A binder at this site had to cover a largely nonpolar surface, spread over helices and strands, while accommodating the polar and charged side chains scattered through it. The target was a NIPSNAP family protein, and the binder was an antibody Fv. All structures and changes in binding described here were predicted, not measured.

Target sequence: MRVFQLRTYTLKTPEAAAQYAEIWYAHITSLKAFHIQTHGVFQPLAHERQVIALVSYPENADVPALGAAYMSSDAFRADMAGFDIAMIEKVEETLLGALPASPLQ

Starting heavy and light chains: VH: EVQLQQSGAEVVRSGASVKLSCTASGFLLYFWSTHWVKQRPEKGLEWIGWIARFGEIKYVPKFQGKATMTADTSSNTAYLQLSSLTSEDTAVYYCNAVLEYYGVRLDYWGQGTLVTVSA VL: DIVMTQSQKFMSTSVGDRVSITCKASQNIDDKLAWYQQKPGQSPKLMIYSASKRYTGVPDRFTGSGSGTDFTLTISNMQSEDLADYFCQQLDDTPYTFGAGTKLELK

Numbering runs sequentially along each chain and follows no antibody scheme. All starting contacts came from the heavy chain. CDR-H1 lay against target Met71, Phe76, Ile85 and Ile88, CDR-H2 met the stretch from target Ile88 to Glu93, and CDR-H3 gathered around target Pro64 and Leu95.

The first candidate reversed two charges with heavy Glu56Lys in CDR-H2 and Glu100Lys in CDR-H3. Neither glutamate had a steady contact with the target. In this mutant, predicted binding was greatly diminished, and the starting design remained the running best. The complex could not be modelled reliably. The swaps may have disturbed the loops or the overall electrostatics, but their effects could not be separated.

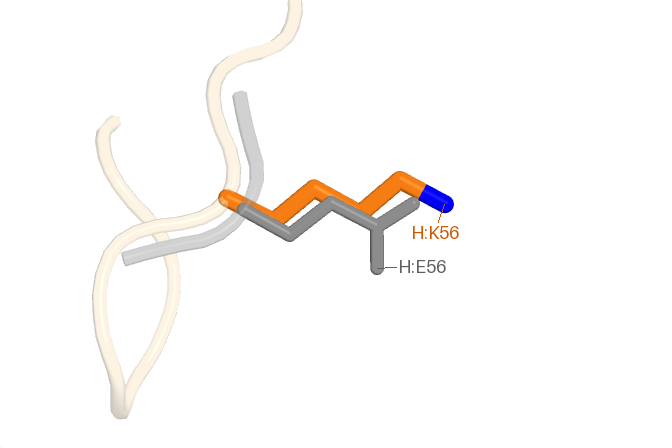
Heavy Glu56Lys is shown with no target residue near enough to draw; close-ups use gray for the old side chain, orange for the new and blue for the target. Only one of the repeated predictions is pictured each time, with dashes for its possible hydrogen bonds; the text follows the consensus of the predictions, so the two can differ.

The next swap, heavy Leu106Phe, enlarged a CDR-H3 residue that rested on target Pro64. It appeared beneficial to predicted binding and became the running best. The ring kept Pro64 and reached target Ala68, probably covering more of the helix where small side chains left room. Elsewhere, heavy Leu28 gained target Arg77 and heavy Phe31 gained target Phe76 and Ile85, although the salt bridge from heavy Arg53 to target Glu93 was lost.

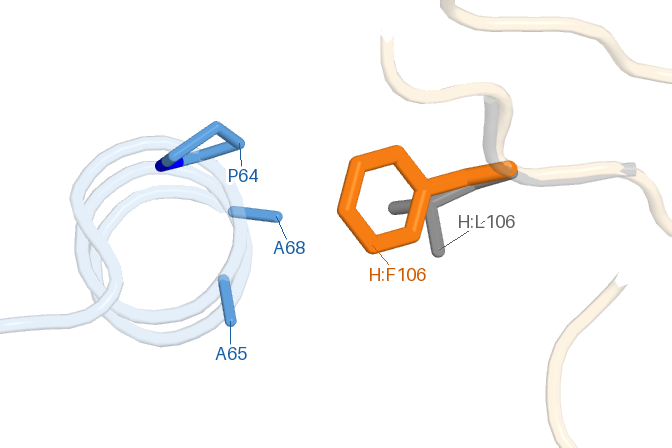
Heavy Leu106Phe is shown beside target Pro64, Ala65 and Ala68, with the old binder laid onto the new pose.

Heavy Phe106Arg then put a charge in place of the ring lying on target Pro64 and Ala68. The prediction read as a loss in affinity, so the phenylalanine stayed. The arginine gave up both contacts for a salt bridge to target Asp62, and heavy Arg53 regained its bridge, while heavy Tyr101 lost a hydrogen bond to target Arg7. Ion pairs must compete with water, and these probably repaid less than the nonpolar contact had provided.

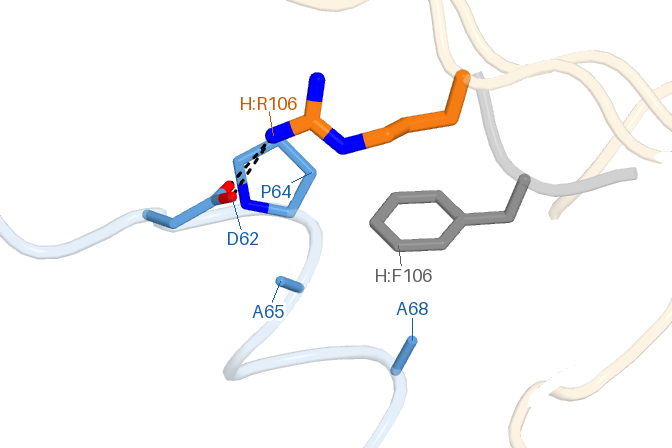
Heavy Phe106Arg is shown with target Asp62, Pro64, Ala65 and Ala68.

Another candidate paired heavy Phe31Tyr in CDR-H1 with Tyr101Met in CDR-H3. The phenylalanine had sat among target Met71, Phe76, Ile85 and Ile88. The tyrosine had hydrogen-bonded to target Gln5 and Arg7 and lain against Pro64, Gly67 and Glu93. Introducing the pair decreased predicted affinity, and neither was kept. Heavy Tyr31 held only target Phe76 and Ile88, and heavy Met101 only Pro64. A hydroxyl may have suited the nonpolar cluster poorly, and methionine did not replace the hydrogen bonds, so either swap could have been responsible.

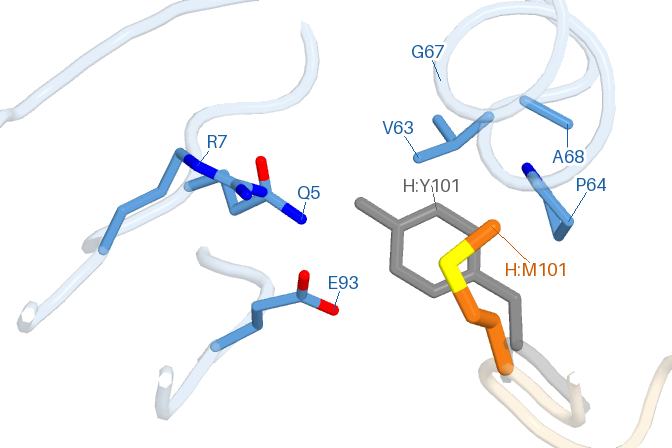
Heavy Tyr101Met is shown with target Gln5, Arg7, Pro64, Gly67, Glu93 and their neighbours.

Heavy Phe31Trp and Phe106Ile came next, changing the ring in the cluster around target Met71 and Phe76 and the ring on target Pro64 and Ala68. Together they strengthened modelled binding and gave a new running best. The tryptophan kept its predecessor's partners and added target Met80 and Val91, while the isoleucine touched only Ala68. Heavy Leu28 also reached target Met80 and Ile85, and heavy Trp32 met Ser72. The larger indole plausibly filled the cluster better, though this candidate alone could not assign the credit.

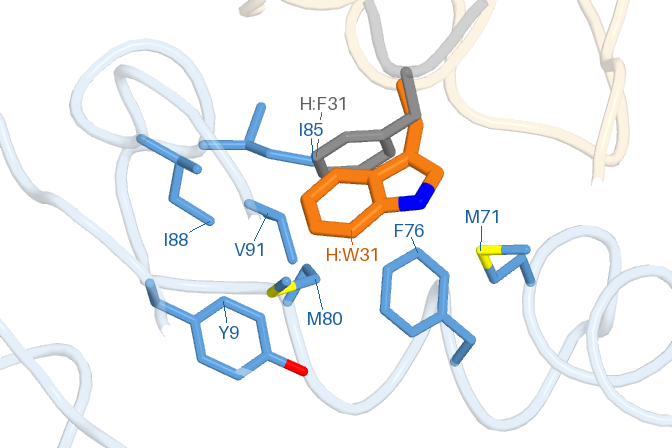
Heavy Phe31Trp is shown among target Tyr9, Met71, Phe76, Met80, Ile85, Ile88 and Val91.

Heavy Trp32Leu replaced the neighbouring CDR-H1 ring, which leaned on target Ser72. Under this swap, computed affinity moved sharply downward, and the running best stood. No dependable binding arrangement emerged. The serine contact seemed too modest to explain such a loss, so the ring may also have supported the shape of the loop.

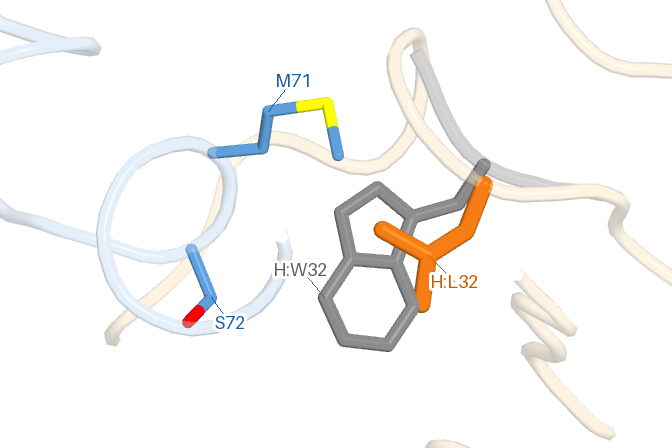
Heavy Trp32Leu is shown near target Met71 and Ser72, with the variant laid onto the earlier design's pose.

The following candidate combined heavy Tyr30Trp in CDR-H1 with Leu99Ile in CDR-H3. The tyrosine had touched target Ile85 and Ala86 and hydrogen-bonded to the backbone of Ala86 and Ile88; the leucine had touched target Ala68 and Met71. The mutant showed diminished predicted binding and was set aside. Heavy Trp30 kept similar packing and bonded to the backbone of target Ile85 and Ile88, but heavy Ile99 lost Ala68, and heavy Trp31 exchanged target Met80 for Tyr9. Either the added bulk or the altered branching may have worsened the fit.

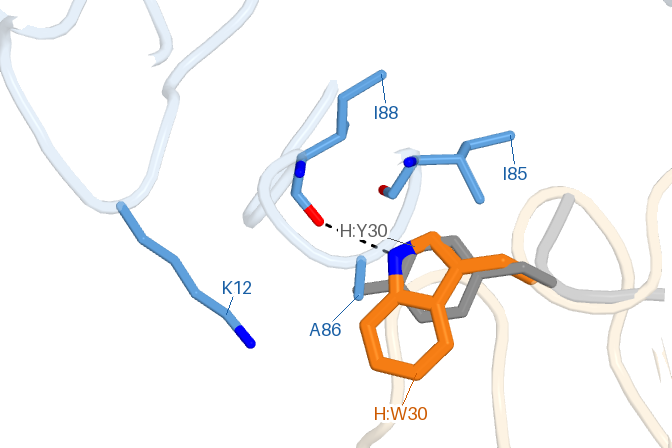
Heavy Tyr30Trp is shown with target Lys12, Ile85, Ala86 and Ile88.

Heavy Tyr30Phe and Trp32Phe removed the hydroxyl from the tyrosine that bonded to the target backbone and shrank the ring on target Ser72. The pair appeared beneficial to modelled binding and was carried forward. Heavy Phe30 only grazed target Ile85, with the hydrogen bonds gone, and heavy Phe32 kept Ser72. Heavy Gly26 gained a hydrogen bond between its backbone and that of target Asp74, while heavy Phe54 and framework Thr73 gained target Ile85. Heavy Trp31 lost target Met80 and Val91. The loop may have settled more comfortably, but these mixed changes did not clearly explain the gain.

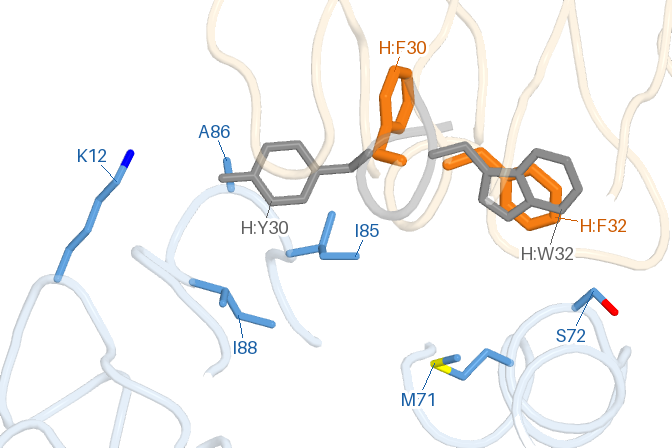
Heavy Tyr30Phe and Trp32Phe are shown with target Lys12, Met71, Ser72, Ile85, Ala86 and Ile88.

Heavy Tyr102Met changed a CDR-H3 residue that lay against target Pro64 and Leu95 and hydrogen-bonded to Glu93. The prediction read as a gain in affinity, making this the running best. Methionine gave up the hydrogen bond, kept both nonpolar partners and added target Val63. Nearby, heavy Val104 traded target Ala65 for Ala68, and heavy Tyr101 lost its bond to Arg7. A flexible nonpolar chain probably fitted this patch better than a rigid phenol did.

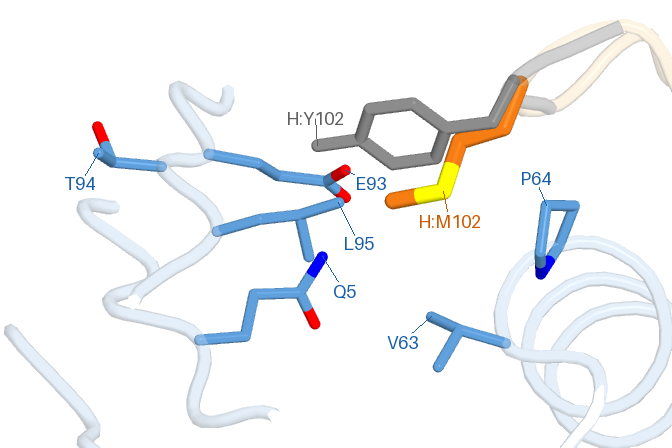
Heavy Tyr102Met is shown with target Gln5, Val63, Pro64, Glu93, Thr94 and Leu95.

Heavy Phe30Val and Leu99Phe then shrank the residue on target Ile85 and enlarged the one on target Met71. Introducing them greatly decreased predicted affinity, and both were dropped. The binder could not be placed on the target with any certainty. Crowding near target Met71 and lost support for CDR-H1 were both possible causes.

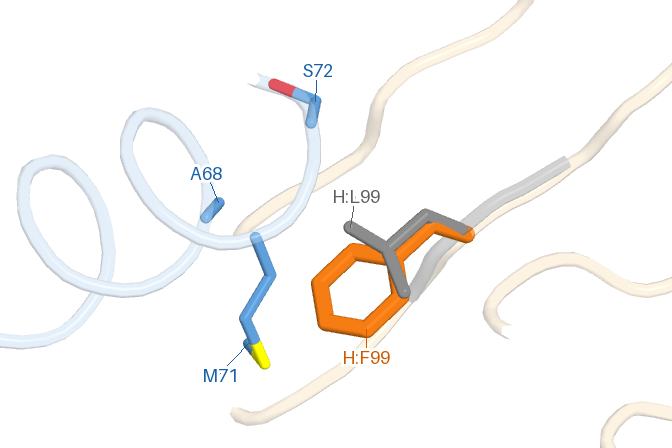
Heavy Leu99Phe is shown near target Ala68, Met71 and Ser72, with the variant laid onto the earlier design's pose.

Heavy Leu28Ile moved a methyl branch in the CDR-H1 residue that touched target Phe76, Arg77, Met80 and Ile85. This swap weakened computed binding, so leucine was retained. Isoleucine touched the same residues, leaving the loss unexplained by contacts. Branching closer to the backbone may have strained the loop or loosened the packing.

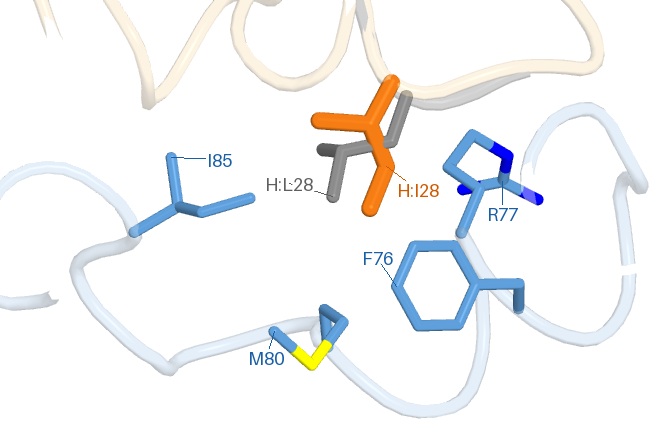
Heavy Leu28Ile is shown with target Phe76, Arg77, Met80 and Ile85.

Another candidate joined heavy Gly26Ser in CDR-H1 to Phe54His in CDR-H2. The glycine had made the backbone bond to target Asp74, and the phenylalanine had covered target Ile88, Lys90 and Val91. Under these swaps, expected affinity fell steeply, and the running best was unchanged. There was no trustworthy complex to inspect. Serine may have resisted a backbone shape open to glycine, or histidine may have been too polar for its patch.

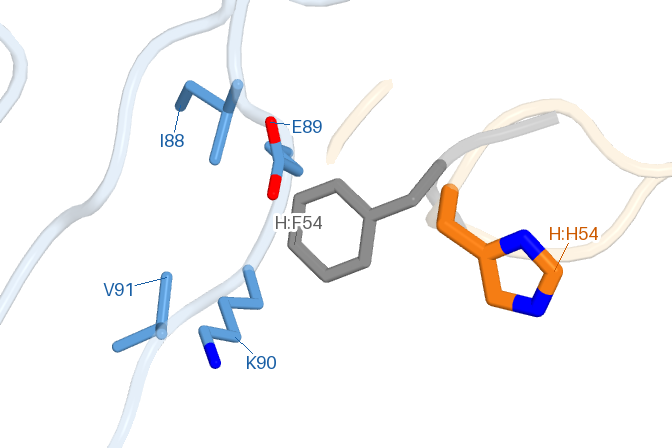
Heavy Phe54His is shown near target Ile88, Glu89, Lys90 and Val91, with the variant laid onto the earlier design's pose.

Heavy Trp31Phe restored the starting residue where the indole met target Met71, Phe76, Ile85 and Ile88. Predicted binding of this mutant was greatly diminished, and tryptophan stayed. The smaller ring touched target Met80 but lost Met71, and heavy Ile106 lost target Ser72. As a single swap, it showed that the tryptophan mattered to the prediction in this background, probably because it filled the cluster more completely.

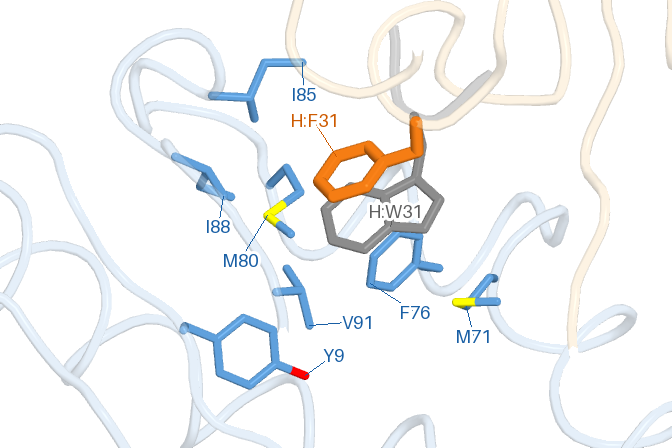
Heavy Trp31Phe is shown among target Tyr9, Met71, Phe76, Met80, Ile85, Ile88 and Val91.

Heavy Trp31Phe was also tried with Met102Tyr, changing both the indole in that cluster and the methionine on target Val63, Pro64 and Leu95. The combination appeared severely detrimental to modelled binding and was not kept. It yielded no reliable complex. The loss agreed with the single swaps at both positions. Since both residues had been present at the start, their suitability may have depended on neighbours that had since changed.

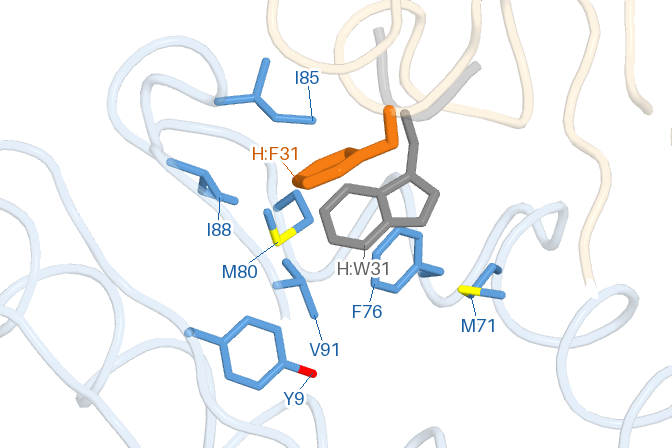
Heavy Trp31Phe is shown around target Met71, Phe76, Ile85 and Ile88, with the variant laid onto the earlier design's pose.

Heavy Leu28Lys and Phe32Tyr added a charge where leucine met target Phe76, Arg77, Met80 and Ile85, and a hydroxyl to the ring on target Ser72. The prediction read as a large loss in affinity, and the running best held. The binder's position was too uncertain to give contacts. Lysine among nonpolar residues and beside an arginine was a plausible cause, but the tyrosine could not be cleared.

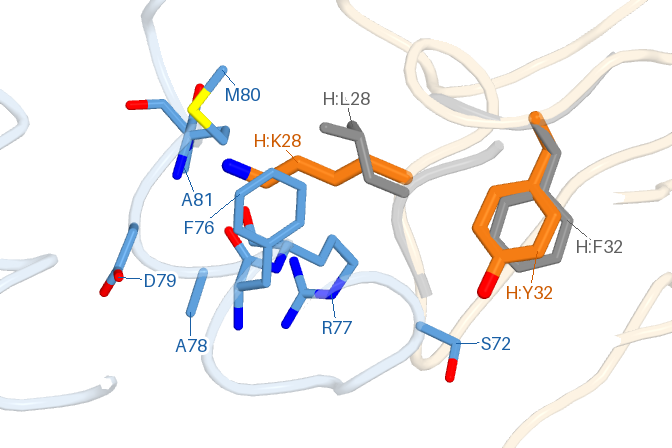
Heavy Leu28Lys and Phe32Tyr are shown near target Ser72, Phe76, Arg77 and Met80, with the variant laid onto the earlier design's pose.

The best design overall was the candidate that added heavy Tyr102Met. Relative to the start, it also carried heavy Tyr30Phe, Phe31Trp, Trp32Phe and Leu106Ile, with the light chain unchanged. Its predicted binding was far better than that of the starting design, and its interface was modelled with confidence.

Final heavy and light chains: VH: EVQLQQSGAEVVRSGASVKLSCTASGFLLFWFSTHWVKQRPEKGLEWIGWIARFGEIKYVPKFQGKATMTADTSSNTAYLQLSSLTSEDTAVYYCNAVLEYMGVRIDYWGQGTLVTVSA VL: DIVMTQSQKFMSTSVGDRVSITCKASQNIDDKLAWYQQKPGQSPKLMIYSASKRYTGVPDRFTGSGSGTDFTLTISNMQSEDLADYFCQQLDDTPYTFGAGTKLELK

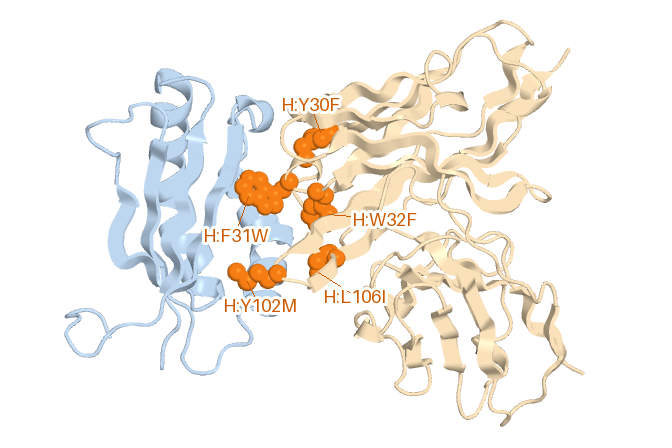
The whole final complex is shown with the target in pale blue, the binder in pale orange and the side chains that differ from the start as orange spheres.

The predictions favored close nonpolar coverage of two target patches. Around target Met71, Phe76, Ile85 and Ile88, they preferred tryptophan to phenylalanine at heavy 31 and leucine to isoleucine at heavy 28. Heavy Phe30, Phe54 and Leu99 completed that surface, and heavy Gly26 supplied a backbone hydrogen bond, though these positions were only changed in pairs. Heavy 32 did best with an aromatic ring, either tryptophan or phenylalanine. Around target Val63, Pro64, Ala68 and Leu95, the predictions favored methionine at heavy 102 and a nonpolar residue at heavy 106, alongside heavy Val104 and Tyr101, whose hydrogen bonds reached target Gln5 and Glu93.

Every candidate that introduced lysine or arginine was predicted to bind worse, even one that gained salt bridges, as was every paired swap that made a contacting phenylalanine more polar. Some hydrogen bonds could be given up in designs that improved, so the predictions favored getting the size and shape of the nonpolar side chains to fit before adding polar contacts.